# Editing a minibinder against fructose-1,6-bisphosphatase

The starting design was a helical minibinder of 67 residues, set against a fructose-1,6-bisphosphatase sequence from the leotiomyceta fungi. All structures and outcomes here are computed predictions, plausible but not confirmed by measurement.

Target sequence: MRIPKKRAIYSVNEGNSHYWEDSTKEYFNSLKHPQDDGKPYSARYIGSMVADAYRTLLYGGIFAYPADKKSPKGKLRILYECAPMAMVFENAGGQAVNSKMQRMLEVVPESIHDRSGIYLGSHDEVEKVKLFHK

Starting design: RRRLTPEEQYERAKRAIREGNPRLRSLAARGGYGPEKYLRNVDRLAKTPEERASIIATLMNAYALAQ

The predicted pose of the binder on its target:
Amino acid sequence: MRIPKKRAIYSVNEGNSHYWEDSTKEYFNSLKHPQDDGKPYSARYIGSMVADAYRTLLYGGIFAYPADKKSPKGKLRILYECAPMAMVFENAGGQAVNSKMQRMLEVVPESIHDRSGIYLGSHDEVEKVKLFHK
Amino acid sequence: RRRLTPEEQYERAKRAIREGNPRLRSLAARGGYGPEKYLRNVDRLAKTPEERASIIATLMNAYALAQ
């Protein structure tokens, strides 16, 4: 299965946006308020990580559950959620990175319960995330 | 047919990941990380066969959804 290289669909719990760092807020703002002749991304959010990630895998786009001020390490667990999905997306030609823009599959957990922020999606959509989070 | 123990489930899943999917092996080659490093982290950090089996089941489920 191959994910599209890009797609203007984003998936994130906007209810957490108050707690995002400024670079994360700027990234999502750029999707909603593009410059020039760009069009805003479509928002899709079910609220089940499996469902939102699977839709993102099928149609392309970006799914995010970033670390934030309320959950500084992130909410999803590295070994239970992040790494399995990262392997699926990379196998499909997509990417997966944490909130520090490290490749998710290069993050080394210290316990089975360690958590992480994550961005999952089409190759080009994750590249855009990286541009905002230097 | 008899149910596998958690240890048997884990070892079977490990073998399938290492041997059965060329794309997973290719991912490991591209970054030095992938199924092998994931499995080493699970082996290093999970303390019981039940923990290892539950963790690896999430990978097998994610892979089934991706087909």

The binder's third and fourth helices covered a largely nonpolar helical surface formed by target Leu79, Tyr80, Ala83, Pro84 and Met87. The third helix also met the target loop around Pro109, while the second reached target Asn91. Each candidate was made from, and compared with, the best design so far, called the reference.

## Candidate 1: Y38E

Y38E ranked lower than the starting design. Binder Tyr38, in the third helix, had rested against target Leu79, Ala83, Pro84 and Met87 and hydrogen-bonded to the Leu79 backbone. With glutamate, the binder could not be placed reliably. A charged side chain was probably a poor substitute for a ring in such nonpolar surroundings.

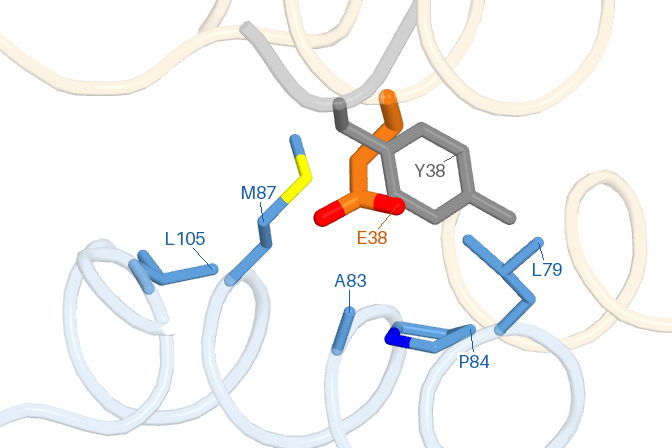
Y38E beside target Leu79, Ala83, Pro84, Met87 and Leu105, with the old side chain gray, the new one orange and target residues blue. Each close-up shows one of several predicted models, with close polar atoms joined by dashes; only those that persist from model to model count as bonds in the text.

## Candidate 2: I55L and L65M

Together, I55L and L65M were superior by the score and were carried forward. Both lay in the fourth helix. Leu55 kept isoleucine's contacts with target Leu79, Tyr80 and Ile112. Where Leu65 had met only target Tyr54, Met65 also reached Leu57, Met85 and Val88, although binder Thr58 lost its hydrogen bond to the Tyr80 backbone. The longer, flexible methionine may have covered this nonpolar patch better, but neither edit was tested alone.

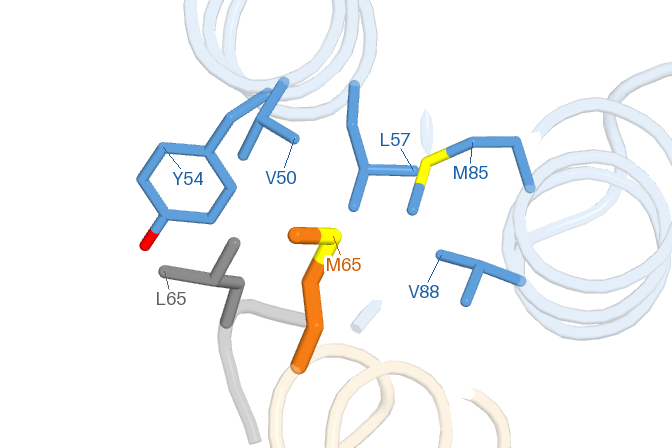
L65M with target Val50, Tyr54, Leu57, Met85 and Val88.

## Candidate 3: R30E

R30E left the ranking about level, and the reference stood. Binder Arg30, in a loop, had no persistent target contact, and glutamate only grazed target Arg103. The opposite charges apparently met too loosely to matter.

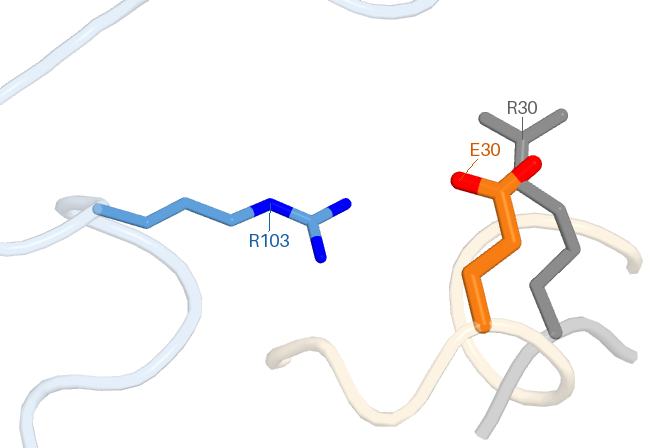
R30E near target Arg103.

## Candidate 4: N21T and R44F

The pair N21T and R44F was expected to hurt. Binder loop position 21 made no lasting target contact with either side chain. In the third helix, Arg44 had hydrogen-bonded to the backbone of target Pro109, whereas phenylalanine found no steady partner. Binder Ser54 also lost a hydrogen bond to target Tyr80. These losses may have contributed, though the edits' effects could not be separated.

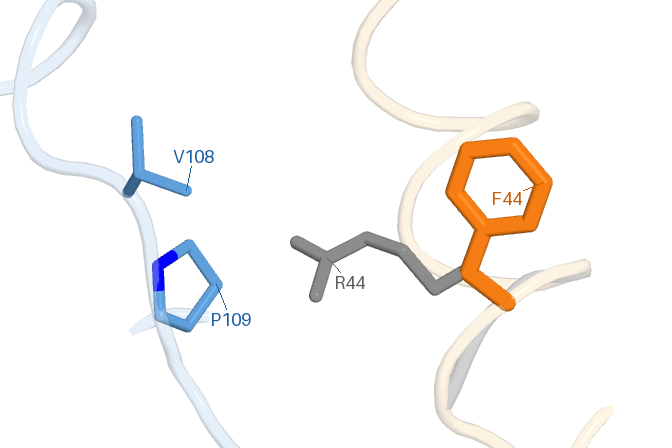
R44F beside target Val108 and Pro109.

## Candidate 5: Y38W and E51I

Combining Y38W with E51I gave a design inferior by the score. Binder Trp38 retained a hydrogen bond to the target Leu79 backbone and contact with Met87, but lost tyrosine's packing against Leu79, Ala83 and Pro84. Ile51, in the fourth helix, touched target Ile112 as glutamate had. The larger ring may have fitted poorly, but the isoleucine could also have been responsible.

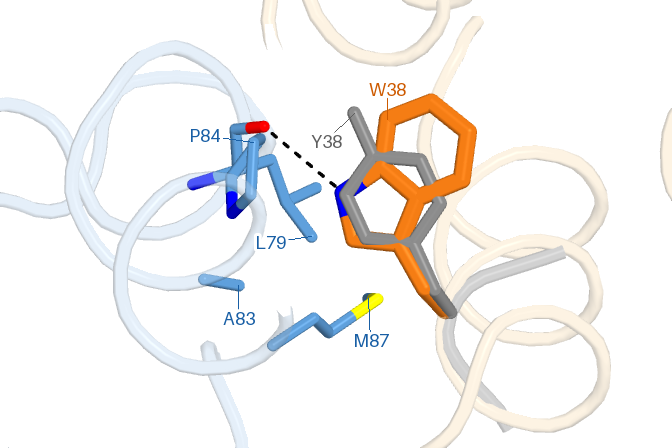
Y38W with target Leu79, Ala83, Pro84 and Met87.

## Candidate 6: E51L

On its own, E51L ranked below the reference. Binder Glu51 had leaned on target Ile112; leucine gave up that contact and only brushed Tyr80. The binder shifted, losing the hydrogen bond from its Ser54 to target Tyr80 and the contacts of its Thr58 and Ala62 with target Pro84. Glutamate may have suited this position by combining a short nonpolar stem with a tip that could face water.

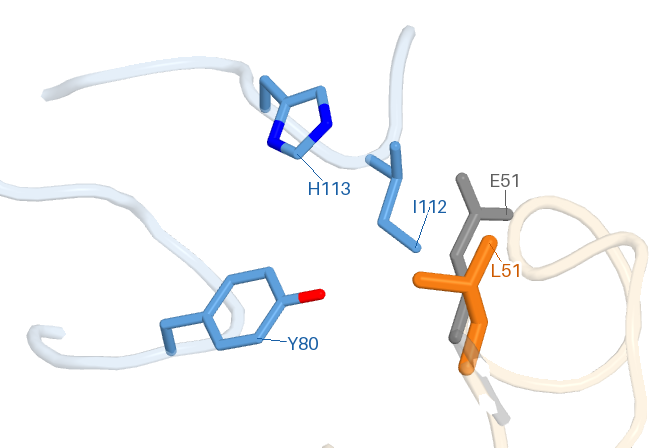
E51L near target Tyr80, Ile112 and His113.

## Candidate 7: N21G

N21G made no appreciable difference to the score and was not kept. Neither asparagine nor glycine at this binder loop position engaged the target steadily. A backbone hydrogen bond appeared between binder Arg30 and target Arg103, without evident benefit.

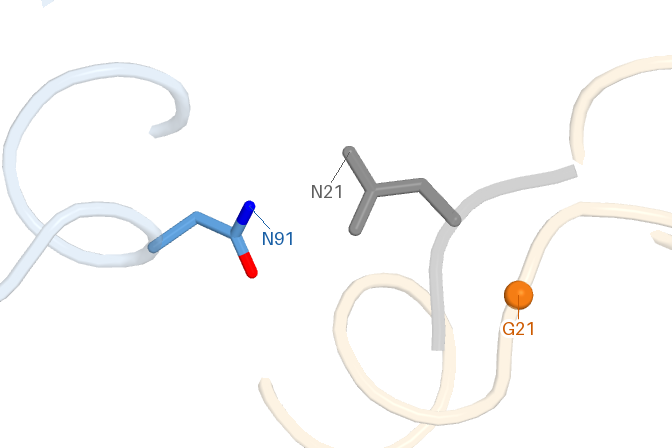
N21G with target Asn91.

## Candidate 8: R23N

With R23N, the design ranked about as before, so the reference was retained. Binder Arg23, in the second helix, had lain against target Asn91, and the shorter asparagine lost that contact. This suggested that the arginine contributed little to predicted binding.

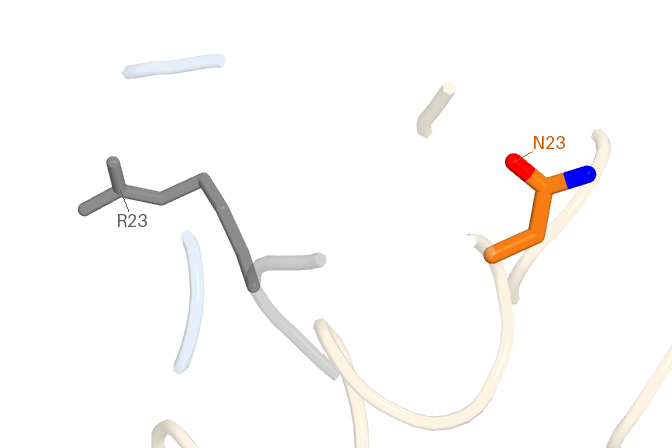
R23N, with the old binder laid onto the new pose and no target residue close enough to be drawn.

## Candidate 9: D43E

D43E was expected to help, and it joined I55L and L65M in the reference. Neither acid at this third-helix position held a target contact. Elsewhere, binder Leu27 gained target Met87, while binder Thr58 and Met65 lost target Pro84 and Leu57, respectively. These changes did not explain the result. Glutamate generally favors helices more than aspartate does, so it may have steadied the binder itself.

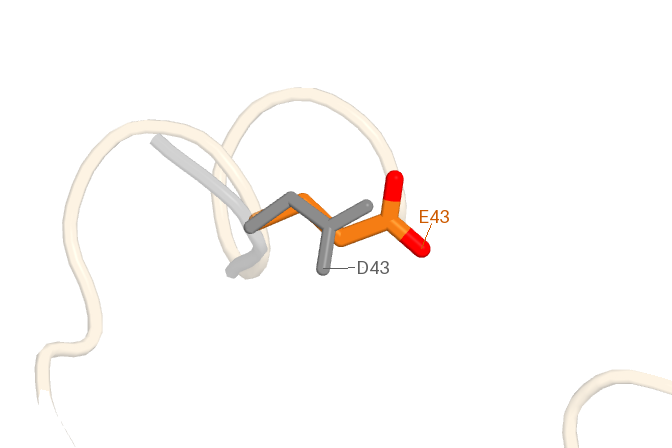
D43E, with no target residue close enough to be drawn.

## Candidate 10: A62I

The score placed A62I lower than the reference. Isoleucine met target Pro84 just as alanine had from this fourth-helix position, but binder Tyr33 and Leu59 both lost contact with target Met87. The bulkier, branched side chain probably disturbed a close fit between the helices.

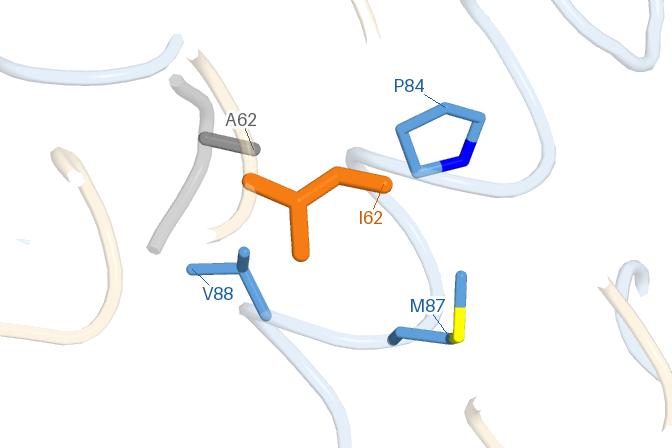
A62I beside target Pro84, Met87 and Val88.

## Candidate 11: Y38F

Y38F scored on a par with the reference, and tyrosine was retained. Binder Phe38 preserved the packing against target Leu79, Ala83, Pro84 and Met87 but, lacking a hydroxyl, lost the hydrogen bond to the Leu79 backbone. Alongside the glutamate and tryptophan candidates, this suggested that a well-fitting ring mattered more than that bond.

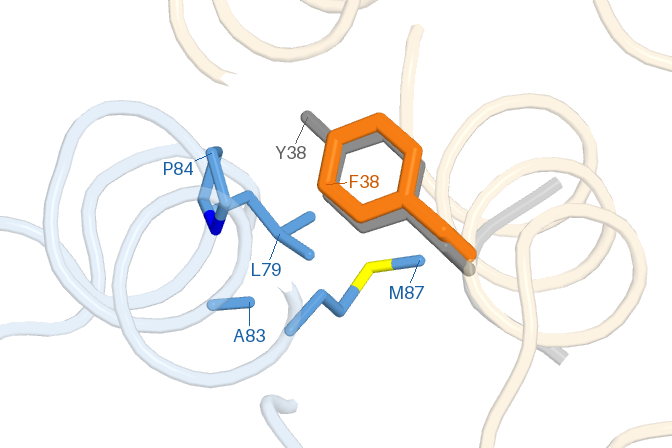
Y38F with target Leu79, Ala83, Pro84 and Met87.

## Candidate 12: Y33A and A46Y

Y33A with A46Y ranked far lower. Both were binder loop positions: Tyr33 had rested on target Met87 and Leu105, while Ala46 had scarcely reached target Ile112. The edited binder had no dependable placement. Removing the ring at 33 may have cost an anchor, or adding one at 46 may have caused crowding; this candidate could not distinguish the two.

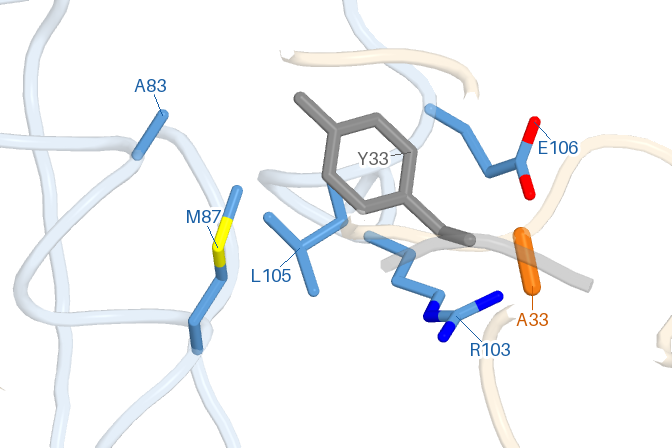
Y33A with target Ala83, Met87, Arg103, Leu105 and Glu106.

## Candidate 13: L45N

L45N proved inferior by the score. From the third helix, binder Leu45 had spanned target Pro109, Glu110 and Ser111. Asparagine hydrogen-bonded to the Ser111 backbone but packed against that residue alone. Binder Tyr33 also lost target Met87 and Leu105, and binder Leu27 lost target Asn91. The new polar bond apparently could not replace the broader packing.

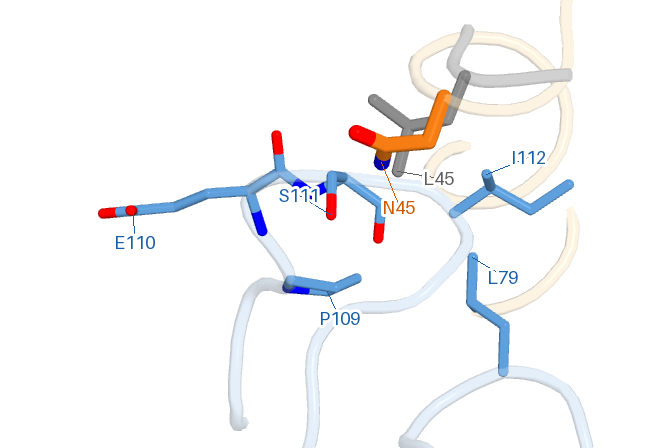
L45N among target Leu79, Pro109, Glu110, Ser111 and Ile112.

## Candidate 14: N41F

N41F ranked higher and became the reference. Binder Asn41, in the third helix, had touched target Leu79 and Pro109; phenylalanine kept both and added Val108. Binder Tyr33 gained packing against target Ala83, a backbone-to-backbone hydrogen bond with Leu105 and a hydrogen bond to the Val107 backbone. The ring probably filled a nonpolar recess and helped seat the binder along the target loop. Binder Arg44 lost its hydrogen bond to target Pro109, which therefore seemed dispensable here.

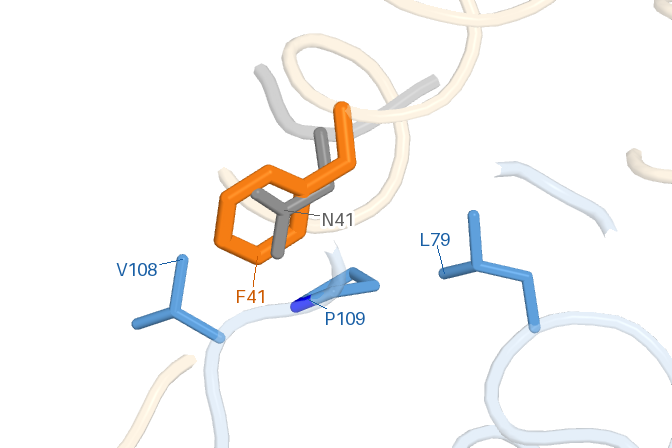
N41F with target Leu79, Val108 and Pro109.

## Candidate 15: R1M and R30E

R1M and R30E together were expected to hurt. The binder's first residue stayed free of steady target contact, and Glu30 kept the backbone hydrogen bond to target Arg103 that Arg30 made in this reference. Target Pro84 exchanged its contact with binder Leu59 for one with binder Thr58. The contacts offered no clear reason for the decline.

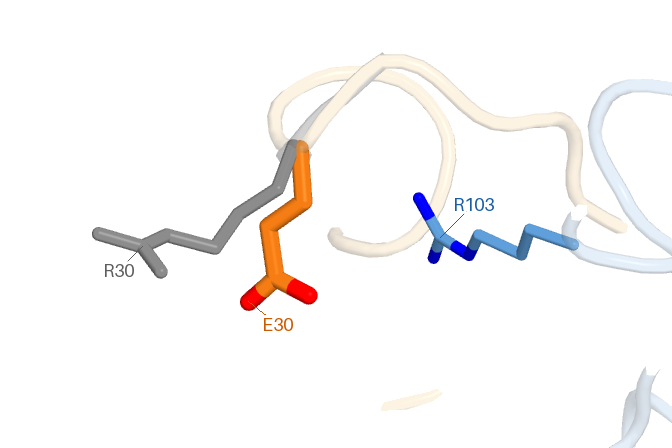
R30E, from the candidate also carrying R1M, near target Arg103.

## Candidate 16: R30E and L39I

Pairing R30E with L39I left the score essentially unchanged, and neither was adopted. Binder position 30 again kept its backbone hydrogen bond to target Arg103, a bond that needed no particular side chain. Position 39, in the third helix, made no sustained target contact as leucine or isoleucine. Binder Ser54 lost its hydrogen bond to target Tyr80 without evident cost.

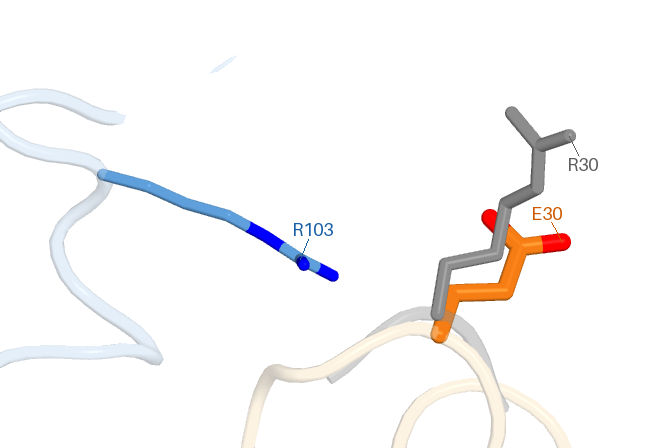
R30E, from the candidate also carrying L39I, near target Arg103.

## The resulting design and the target's preferences

The best design was candidate 14, carrying N41F, D43E, I55L and L65M. It ranked far higher than the starting design, and its interface was predicted with confidence.

Final design: RRRLTPEEQYERAKRAIREGNPRLRSLAARGGYGPEKYLRFVERLAKTPEERASLIATLMNAYAMAQ

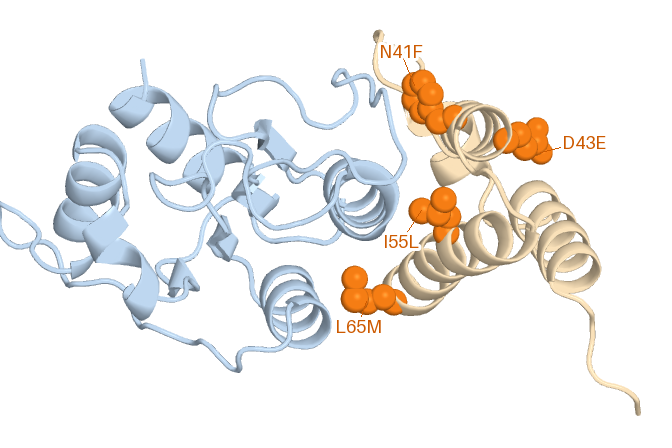
The whole final complex, with the target pale blue, the binder pale orange and side chains that differ from the start as orange spheres.

The predictions favored close nonpolar packing over the target's Leu79 to Met87 surface and the loop from Leu105 to Ile112. Binder position 38 called for tyrosine or phenylalanine, position 41 for phenylalanine over asparagine, and position 45 for leucine over asparagine. Binder Tyr33 bridged the target's helix and loop, although its contribution was never isolated. Along the fourth helix, the predictions favored glutamate at 51, a small residue at 62, and Leu55 and Met65 as a pair. Away from the interface, they preferred glutamate to aspartate at 43.

They argued against glutamate at binder position 38, leucine at 51 and extra bulk at 62, and most strongly against combining Y33A with A46Y. Edits at 21, 23 and 30 offered no predicted gain. Overall, the predictions favored side chains that fitted the target's nonpolar surfaces over those that merely added size or a hydrogen bond.